Engineer: The target is a bacterial addiction module toxin of the RelE/StbE family, with this sequence: MRVRYTPQAKSDLAEIFSFIARDNPAAARRVVADIRRDIMLVSDNPGIGRPGRIAGTRELVISQLPYIAAYRQQSAGIDVLAVLHTARDWPQSL

The starting design is an 86-residue minibinder: SDEARREVFAAISEADQRELRSILAQISPEVARGLVERLLPMVRGRPATPEQNERFGAAMREVWPQDDALAQRMVNLLRRVRDAAQ

Predicted structure:
Amino acid sequence: MRVRYTPQAKSDLAEIFSFIARDNPAAARRVVADIRRDIMLVSDNPGIGRPGRIAGTRELVISQLPYIAAYRQQSAGIDVLAVLHTARDWPQSL
Amino acid sequence: SDEARREVFAAISEADQRELRSILAQISPEVARGLVERLLPMVRGRPATPEQNERFGAAMREVWPQDDALAQRMVNLLRRVRDAAQ
């Protein structure tokens, strides 16, 4: 299964990394790796996530972290649309 | 099958055995089959077949609208078993 990160999702991961890395670069690396590992679980099992708040999307809560990956199933894989902090306002569209 | 179920139970931690047993008591036999058959290749160290992935996906699509918390427990168990196998 293919995994494609949209520009927004790439930016989200970069922001997560930068925020954590100010105080703990090793933790920042681990957090991003954990997010990517859970996204690989989604690519193998596109139906695993809950129906998303935005039509046509699905969501996976990242294990042990306050993040949600919003994604859309495609014919050959998934598009990761955003990686959002669980405490932030949810966007109205992706 | 009973054999697949026994193999999965034998290969996972006692905590995960308790969680799997609890989950299995709350889901239909077809959903249970999807879950157990998806766990089996993980404990064997083999990739899942397309059929195993599709059956598990169908099981999750059924559970999410009926019981959000139970569906999340199923995801979390799958994740822990994957992590323990690596």

How does it sit on the target?

Analyst: The structures and outcomes here are all computed predictions, unverified by measurement. On binder helices 4 and 5, F56, M60 and V75 gather around target I48. Binder W64 lies against the target's G49 to P51 loop and hydrogen-bonds to the backbone of target I48 and G49. Binder R79 and R82 form salt bridges with target D38, while binder R38 and N53 hydrogen-bond to target N45 and the D44 backbone, respectively.

Engineer: With that as the template, is there any binding penalty from G57Q?

Analyst: Yes, a penalty is predicted. Binder G57, on helix 4, just grazes target G47, and the mutant has no reliable placement. There may be too little room for glutamine where the chains approach.

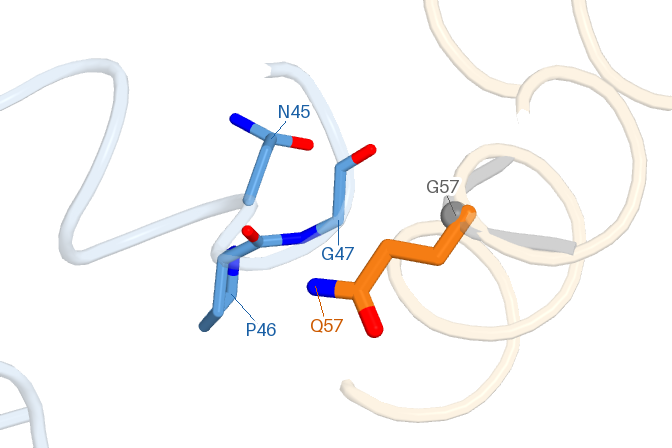
G57Q, with the old residue gray, the new one orange, and target N45, P46 and G47 blue. Throughout, dashed lines are the polar contacts of just the one model drawn; the text follows the consensus of the predictions, so the two can differ.

Engineer: Is it fair to say that N53D with D83I outperforms the template?

Analyst: No, it is predicted to underperform. Binder N53 bonds to the target D44 backbone and binder D83 brushes target R37, but the mutant's contacts are uncertain. Aspartate beside target D44 could be repelled, though either mutation may be responsible.

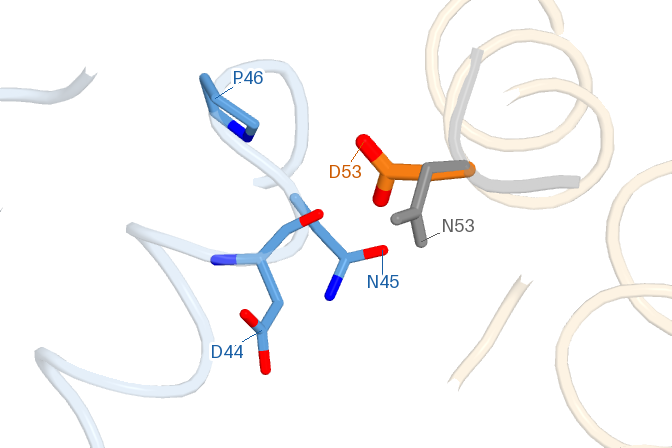
N53D beside target D44, N45 and P46.

Engineer: Does the R33G mutant bind more tightly than the template?

Analyst: Yes, far more tightly in the prediction, and it becomes the template. Neither residue at this helix 3 position keeps contact with the target. Binder R38 gains a hydrogen bond to the target D44 backbone, so the effect may be indirect, but the contacts hardly explain its size.

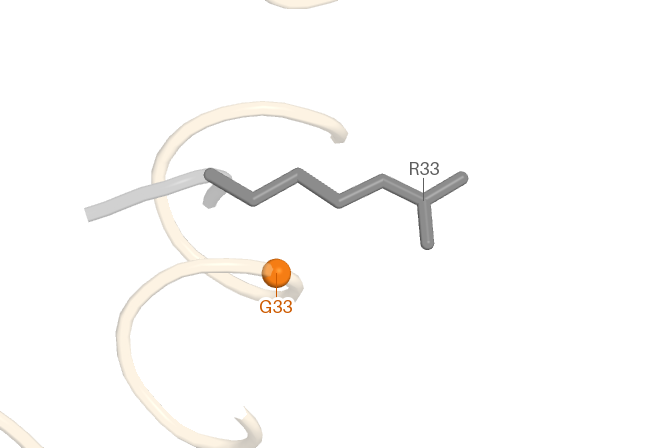
R33G, with no target residue near enough to draw.

Engineer: Does binding get worse or better with N53L, D83E and Q86K?

Analyst: Much worse, most likely. In the template, binder N53 skims the target around D44 and N45, and binder D83 and Q86 skim target R37. The mutant cannot be placed with confidence, and such light contacts don't reveal which mutation matters.

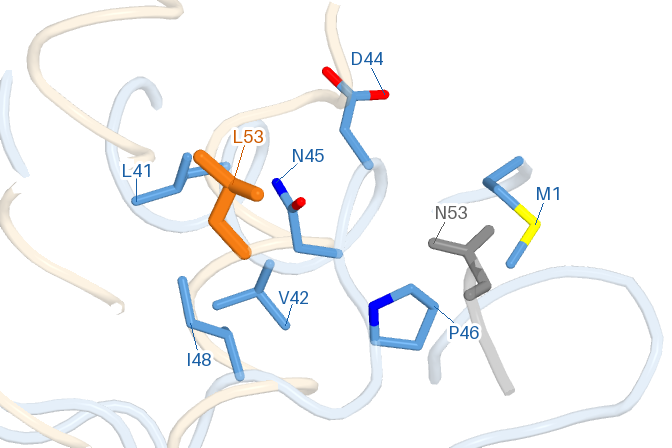
N53L with nearby target residues, including D44, N45 and P46.

Engineer: What's the likely effect of G57S, R79N and Q86D?

Analyst: A large predicted loss, with no dependable binding position. Binder R79 pairs with target D38 and rests on target L41 and S63, and asparagine lacks its charge and reach. That is a plausible cause, but the other mutations, near target G47 and R37, may contribute.

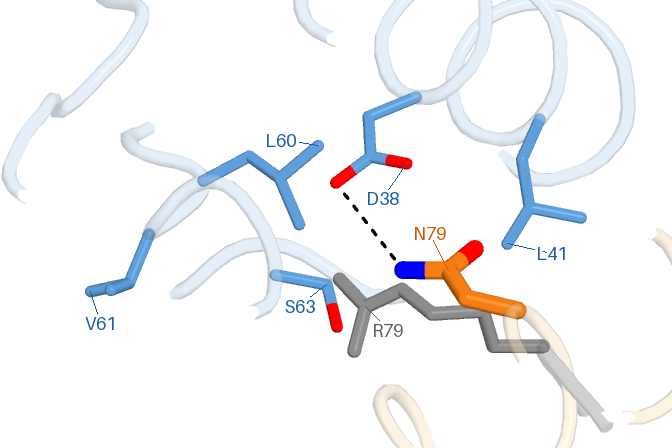
R79N with target D38, L41, L60, V61 and S63.

Engineer: Before I put R38N on the order sheet, does it hurt binding?

Analyst: Yes, predicted binding suffers badly. From helix 3, binder R38 hydrogen-bonds to target N45 and the D44 backbone. Asparagine only grazes target N45, so it is probably too short to span the gap.

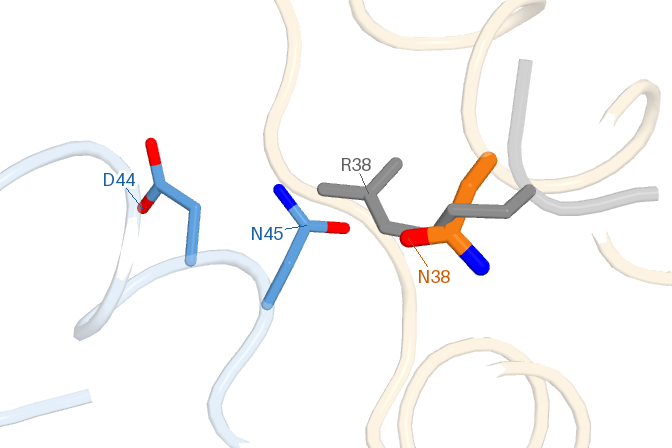
R38N beside target D44 and N45.

Engineer: Any penalty from D68K, L78G and R82N together?

Analyst: Yes, a heavy one is predicted, and the mutant's placement is unclear. All three lie on helix 5. D68K puts a positive charge near target R50, L78G removes a side chain resting on target I48, and R82N removes a salt-bridge partner of target D38. Any of these could hurt.

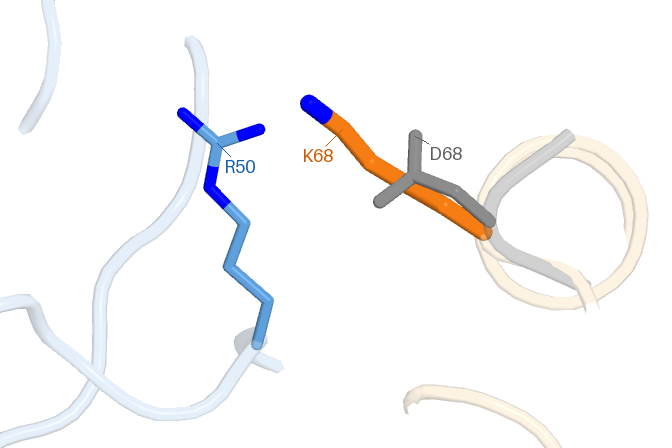
D68K beside target R50.

Engineer: Would you say the R61Q mutant outperforms the template?

Analyst: No, it is predicted to fall far short. Binder R61, on helix 4, sits near the like charge of target R58. Glutamine instead hydrogen-bonds to that arginine and to the backbone of target G47 and G49. This looks favorable, so the local contacts don't explain the loss, although binder R38 does lose its bond to target D44.

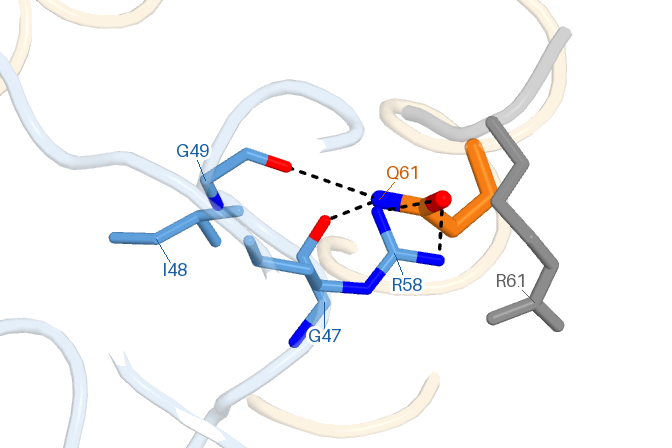
R61Q with target G47, I48, G49 and R58.

Engineer: Does the mutant with A11G, N53K and F56L bind more tightly?

Analyst: No, modelled binding is essentially unchanged, so the template stays. Binder position 11 makes no lasting contact, K53 now leans on target D44, and L56 covers target N45 and I48 as phenylalanine does. Leucine seems an adequate hydrophobic substitute, unless the mutations offset each other.

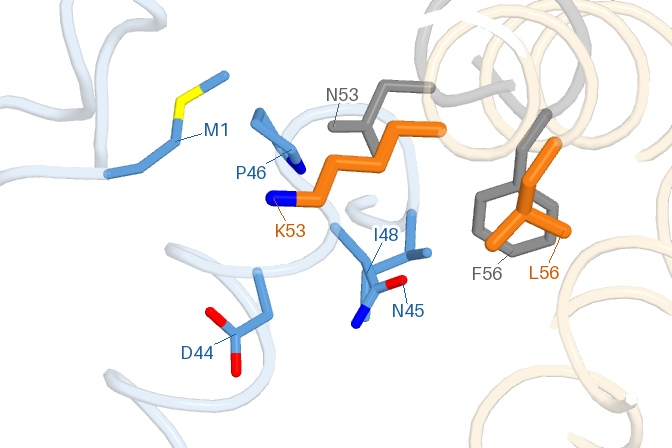
F56L and N53K with target M1, D44, N45, P46 and I48.

Engineer: Is binding worse or better with L40R, R61Q and D67S?

Analyst: Better, the prediction says, and this becomes the template. Binder Q61 rests against target R58, replacing the like-charge pairing, and binder V75 gains contact with target L60. Positions 40 and 67 have no steady target contact before or after. Since R61Q alone fares badly, one or both companions apparently matter, in a way the contacts don't show.

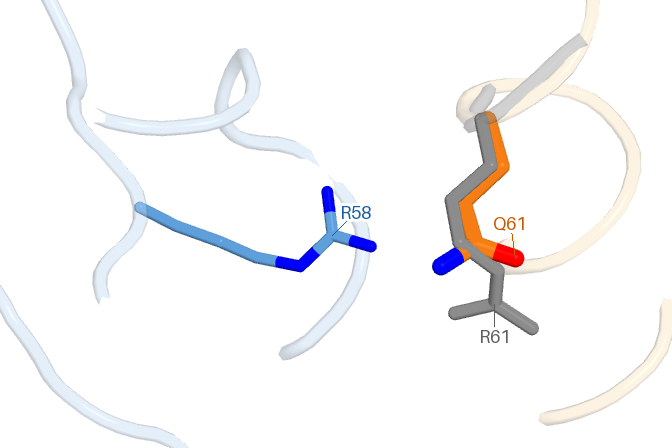
R61Q beside target R58.

Engineer: What should I expect from M60L with R82W?

Analyst: Expect a large loss in binding, with no trustworthy pose. Binder M60 presses on target I48, while binder R82 pairs with target D38 and bonds to the target R37 backbone. Tryptophan cannot keep the salt bridge, and branched leucine may fit less well, but their effects can't be separated.

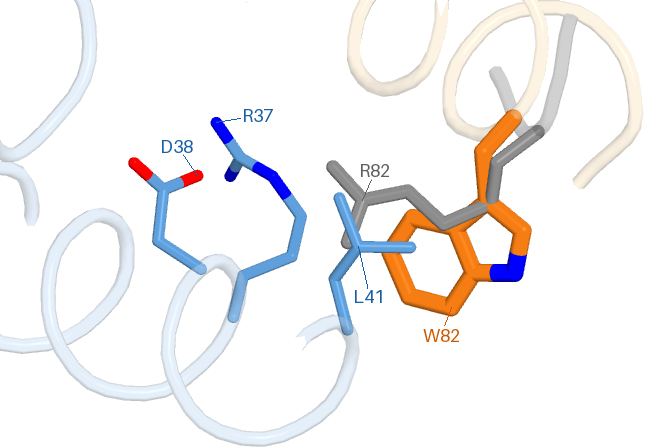
R82W with target R37, D38 and L41.

Engineer: If I order R79W, does binding suffer?

Analyst: Yes, severely, according to the prediction. Binder R79 bridges to target D38 and hydrogen-bonds to the target V61 backbone, whereas the mutant finds no convincing position. A bulky, neutral ring presumably cannot replace arginine's charge and flexible reach.

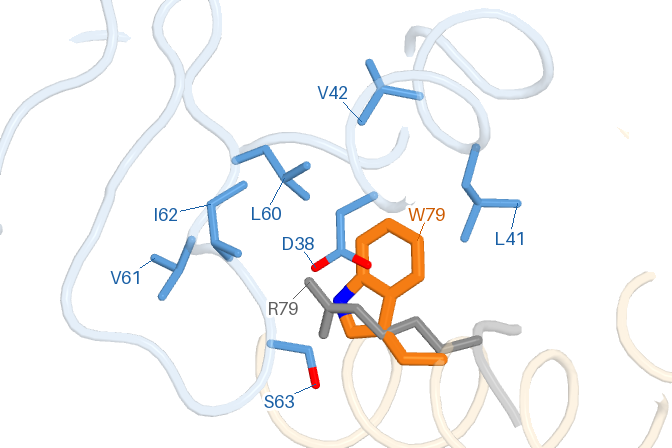
R79W among target residues including D38, L41, V61 and S63.

Engineer: Do L78Y and D83Q carry a binding penalty?

Analyst: Yes, a large predicted one. Binder L78 lightly touches target N45 and I48, while tyrosine brushes target L41, D44 and N45. Position 83 loses its faint contact with target R37. Binder R82 gains a salt bridge to target D44 but loses its bond to target R37, and binder D68 loses its bridge to target R50, suggesting that helix 5 shifts.

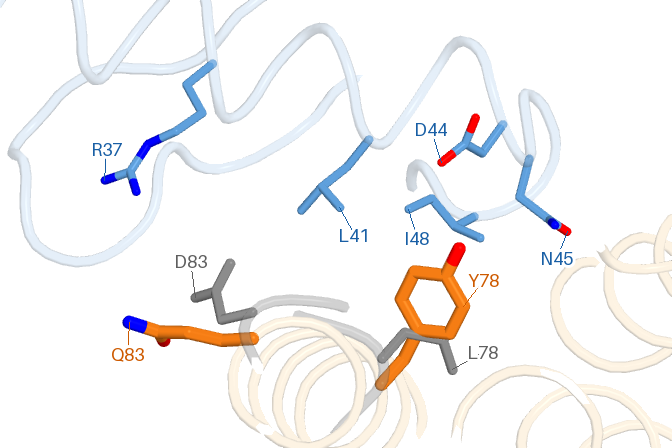
L78Y and D83Q with target R37, L41, D44, N45 and I48.

Engineer: Is it accurate to say that R38Y with N53S outperforms the template?

Analyst: Yes, it is predicted to, and both mutations carry forward. Binder Y38 trades arginine's hydrogen bond to target N45 for packing against target N45 and I48. Where N53 only skims that loop, S53 nestles against target N45 and bonds to it through the binder backbone. A closer fit may explain the gain, though neither mutation can take sole credit.

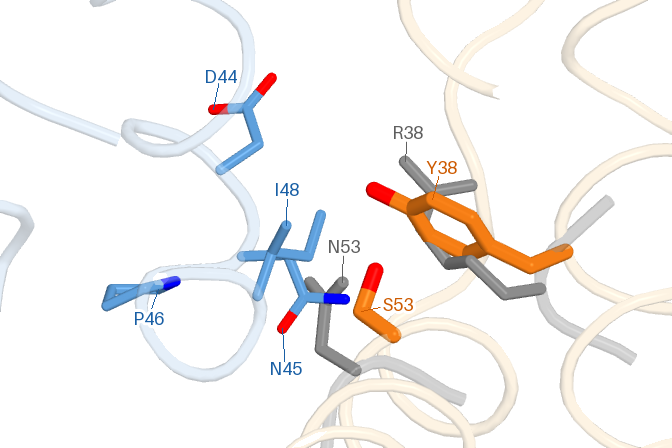
N53S and R38Y with target D44, N45, P46 and I48.

Engineer: Does M60V with R79S give tighter binding?

Analyst: No, computed binding is much weaker. Binder V60 still meets target I48, but S79 keeps only a hydrogen bond to target D38, giving up the salt bridge and the bond to target V61. Binder Y38 and L78 also come off target I48. Either mutation could be responsible.

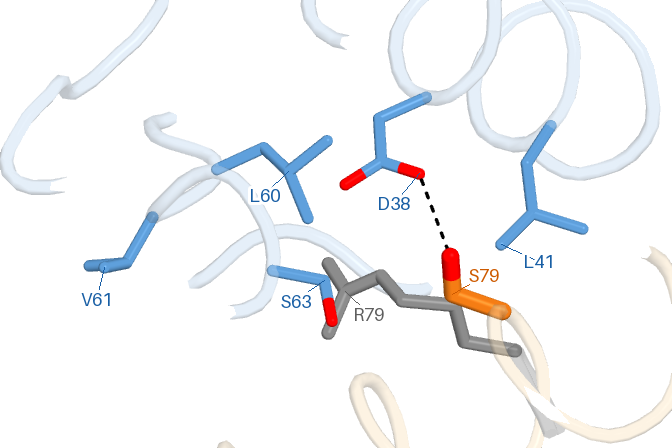
R79S with target D38, L41, L60, V61 and S63.

Engineer: And M60V alone, worse or better?

Analyst: Much worse, most likely. Valine touches target I48 as methionine does, yet binder Y38 and L78 again lose that contact, and binder S53 loosens from target N45. The short, branched side chain probably disturbs the surrounding fit. The previous loss therefore can't be pinned on R79S.

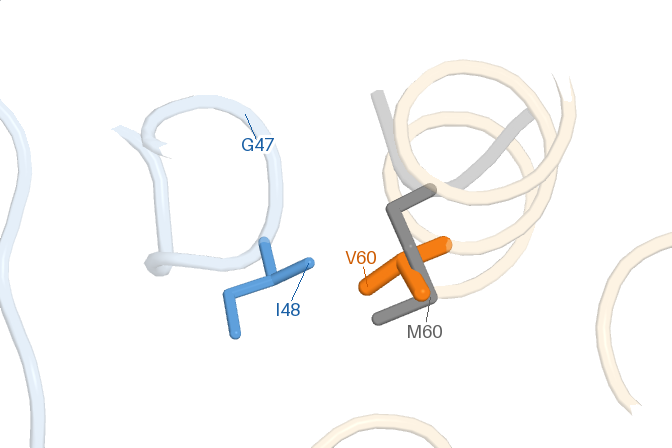
M60V beside target G47 and I48.

Engineer: What's the likely effect of Q61K?

Analyst: A predicted loss in binding. In this template, binder Q61 hydrogen-bonds to the backbone of target G47 and G49. Lysine stays against target G47 but loses those bonds, and its charge may be unwelcome near target R58.

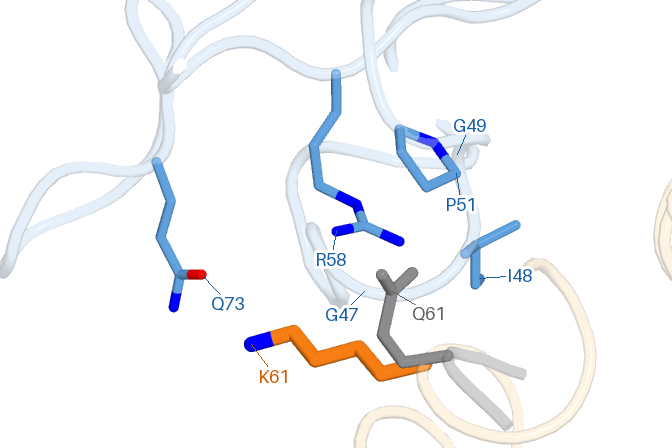
Q61K among target residues including G47, G49 and R58.

Engineer: Which design comes out best overall?

Analyst: The one carrying R33G, R38Y, L40R, N53S, R61Q and D67S. It is predicted to bind far better than the start, with a confidently modelled interface.

Its sequence is: SDEARREVFAAISEADQRELRSILAQISPEVAGGLVEYLRPMVRGRPATPEQSERFGAAMQEVWPQSDALAQRMVNLLRRVRDAAQ

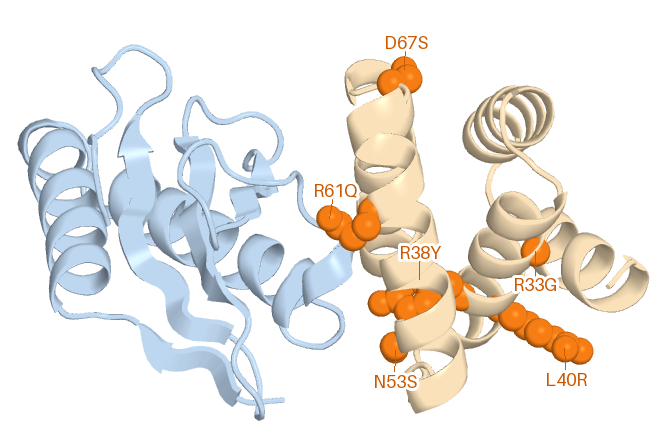
The final complex, with the target pale blue, the binder pale orange, and side chains that differ from the start as orange spheres.

Engineer: So what does this target want from a binder?

Analyst: The predictions favor hydrophobic packing around target I48, supplied by binder Y38, F56, M60 and L78, with W64 along the adjoining loop. Position 60 prefers methionine to valine, while 56 seems to tolerate leucine. They also favor arginines at binder 79 and 82 facing target D38, with the clearest evidence for 79, and the best design pairs binder D68 with target R50.

Near target N45, tyrosine at 38 with serine at 53 does well. Glutamine at 61 bonds to the target backbone and beats lysine, but improves on arginine only alongside L40R and D67S. Glycine at 33 helps without steady contact. The predictions argue against glutamine at 57, against shortening 38 to asparagine or 60 to valine, and against giving up the charges that face target D38.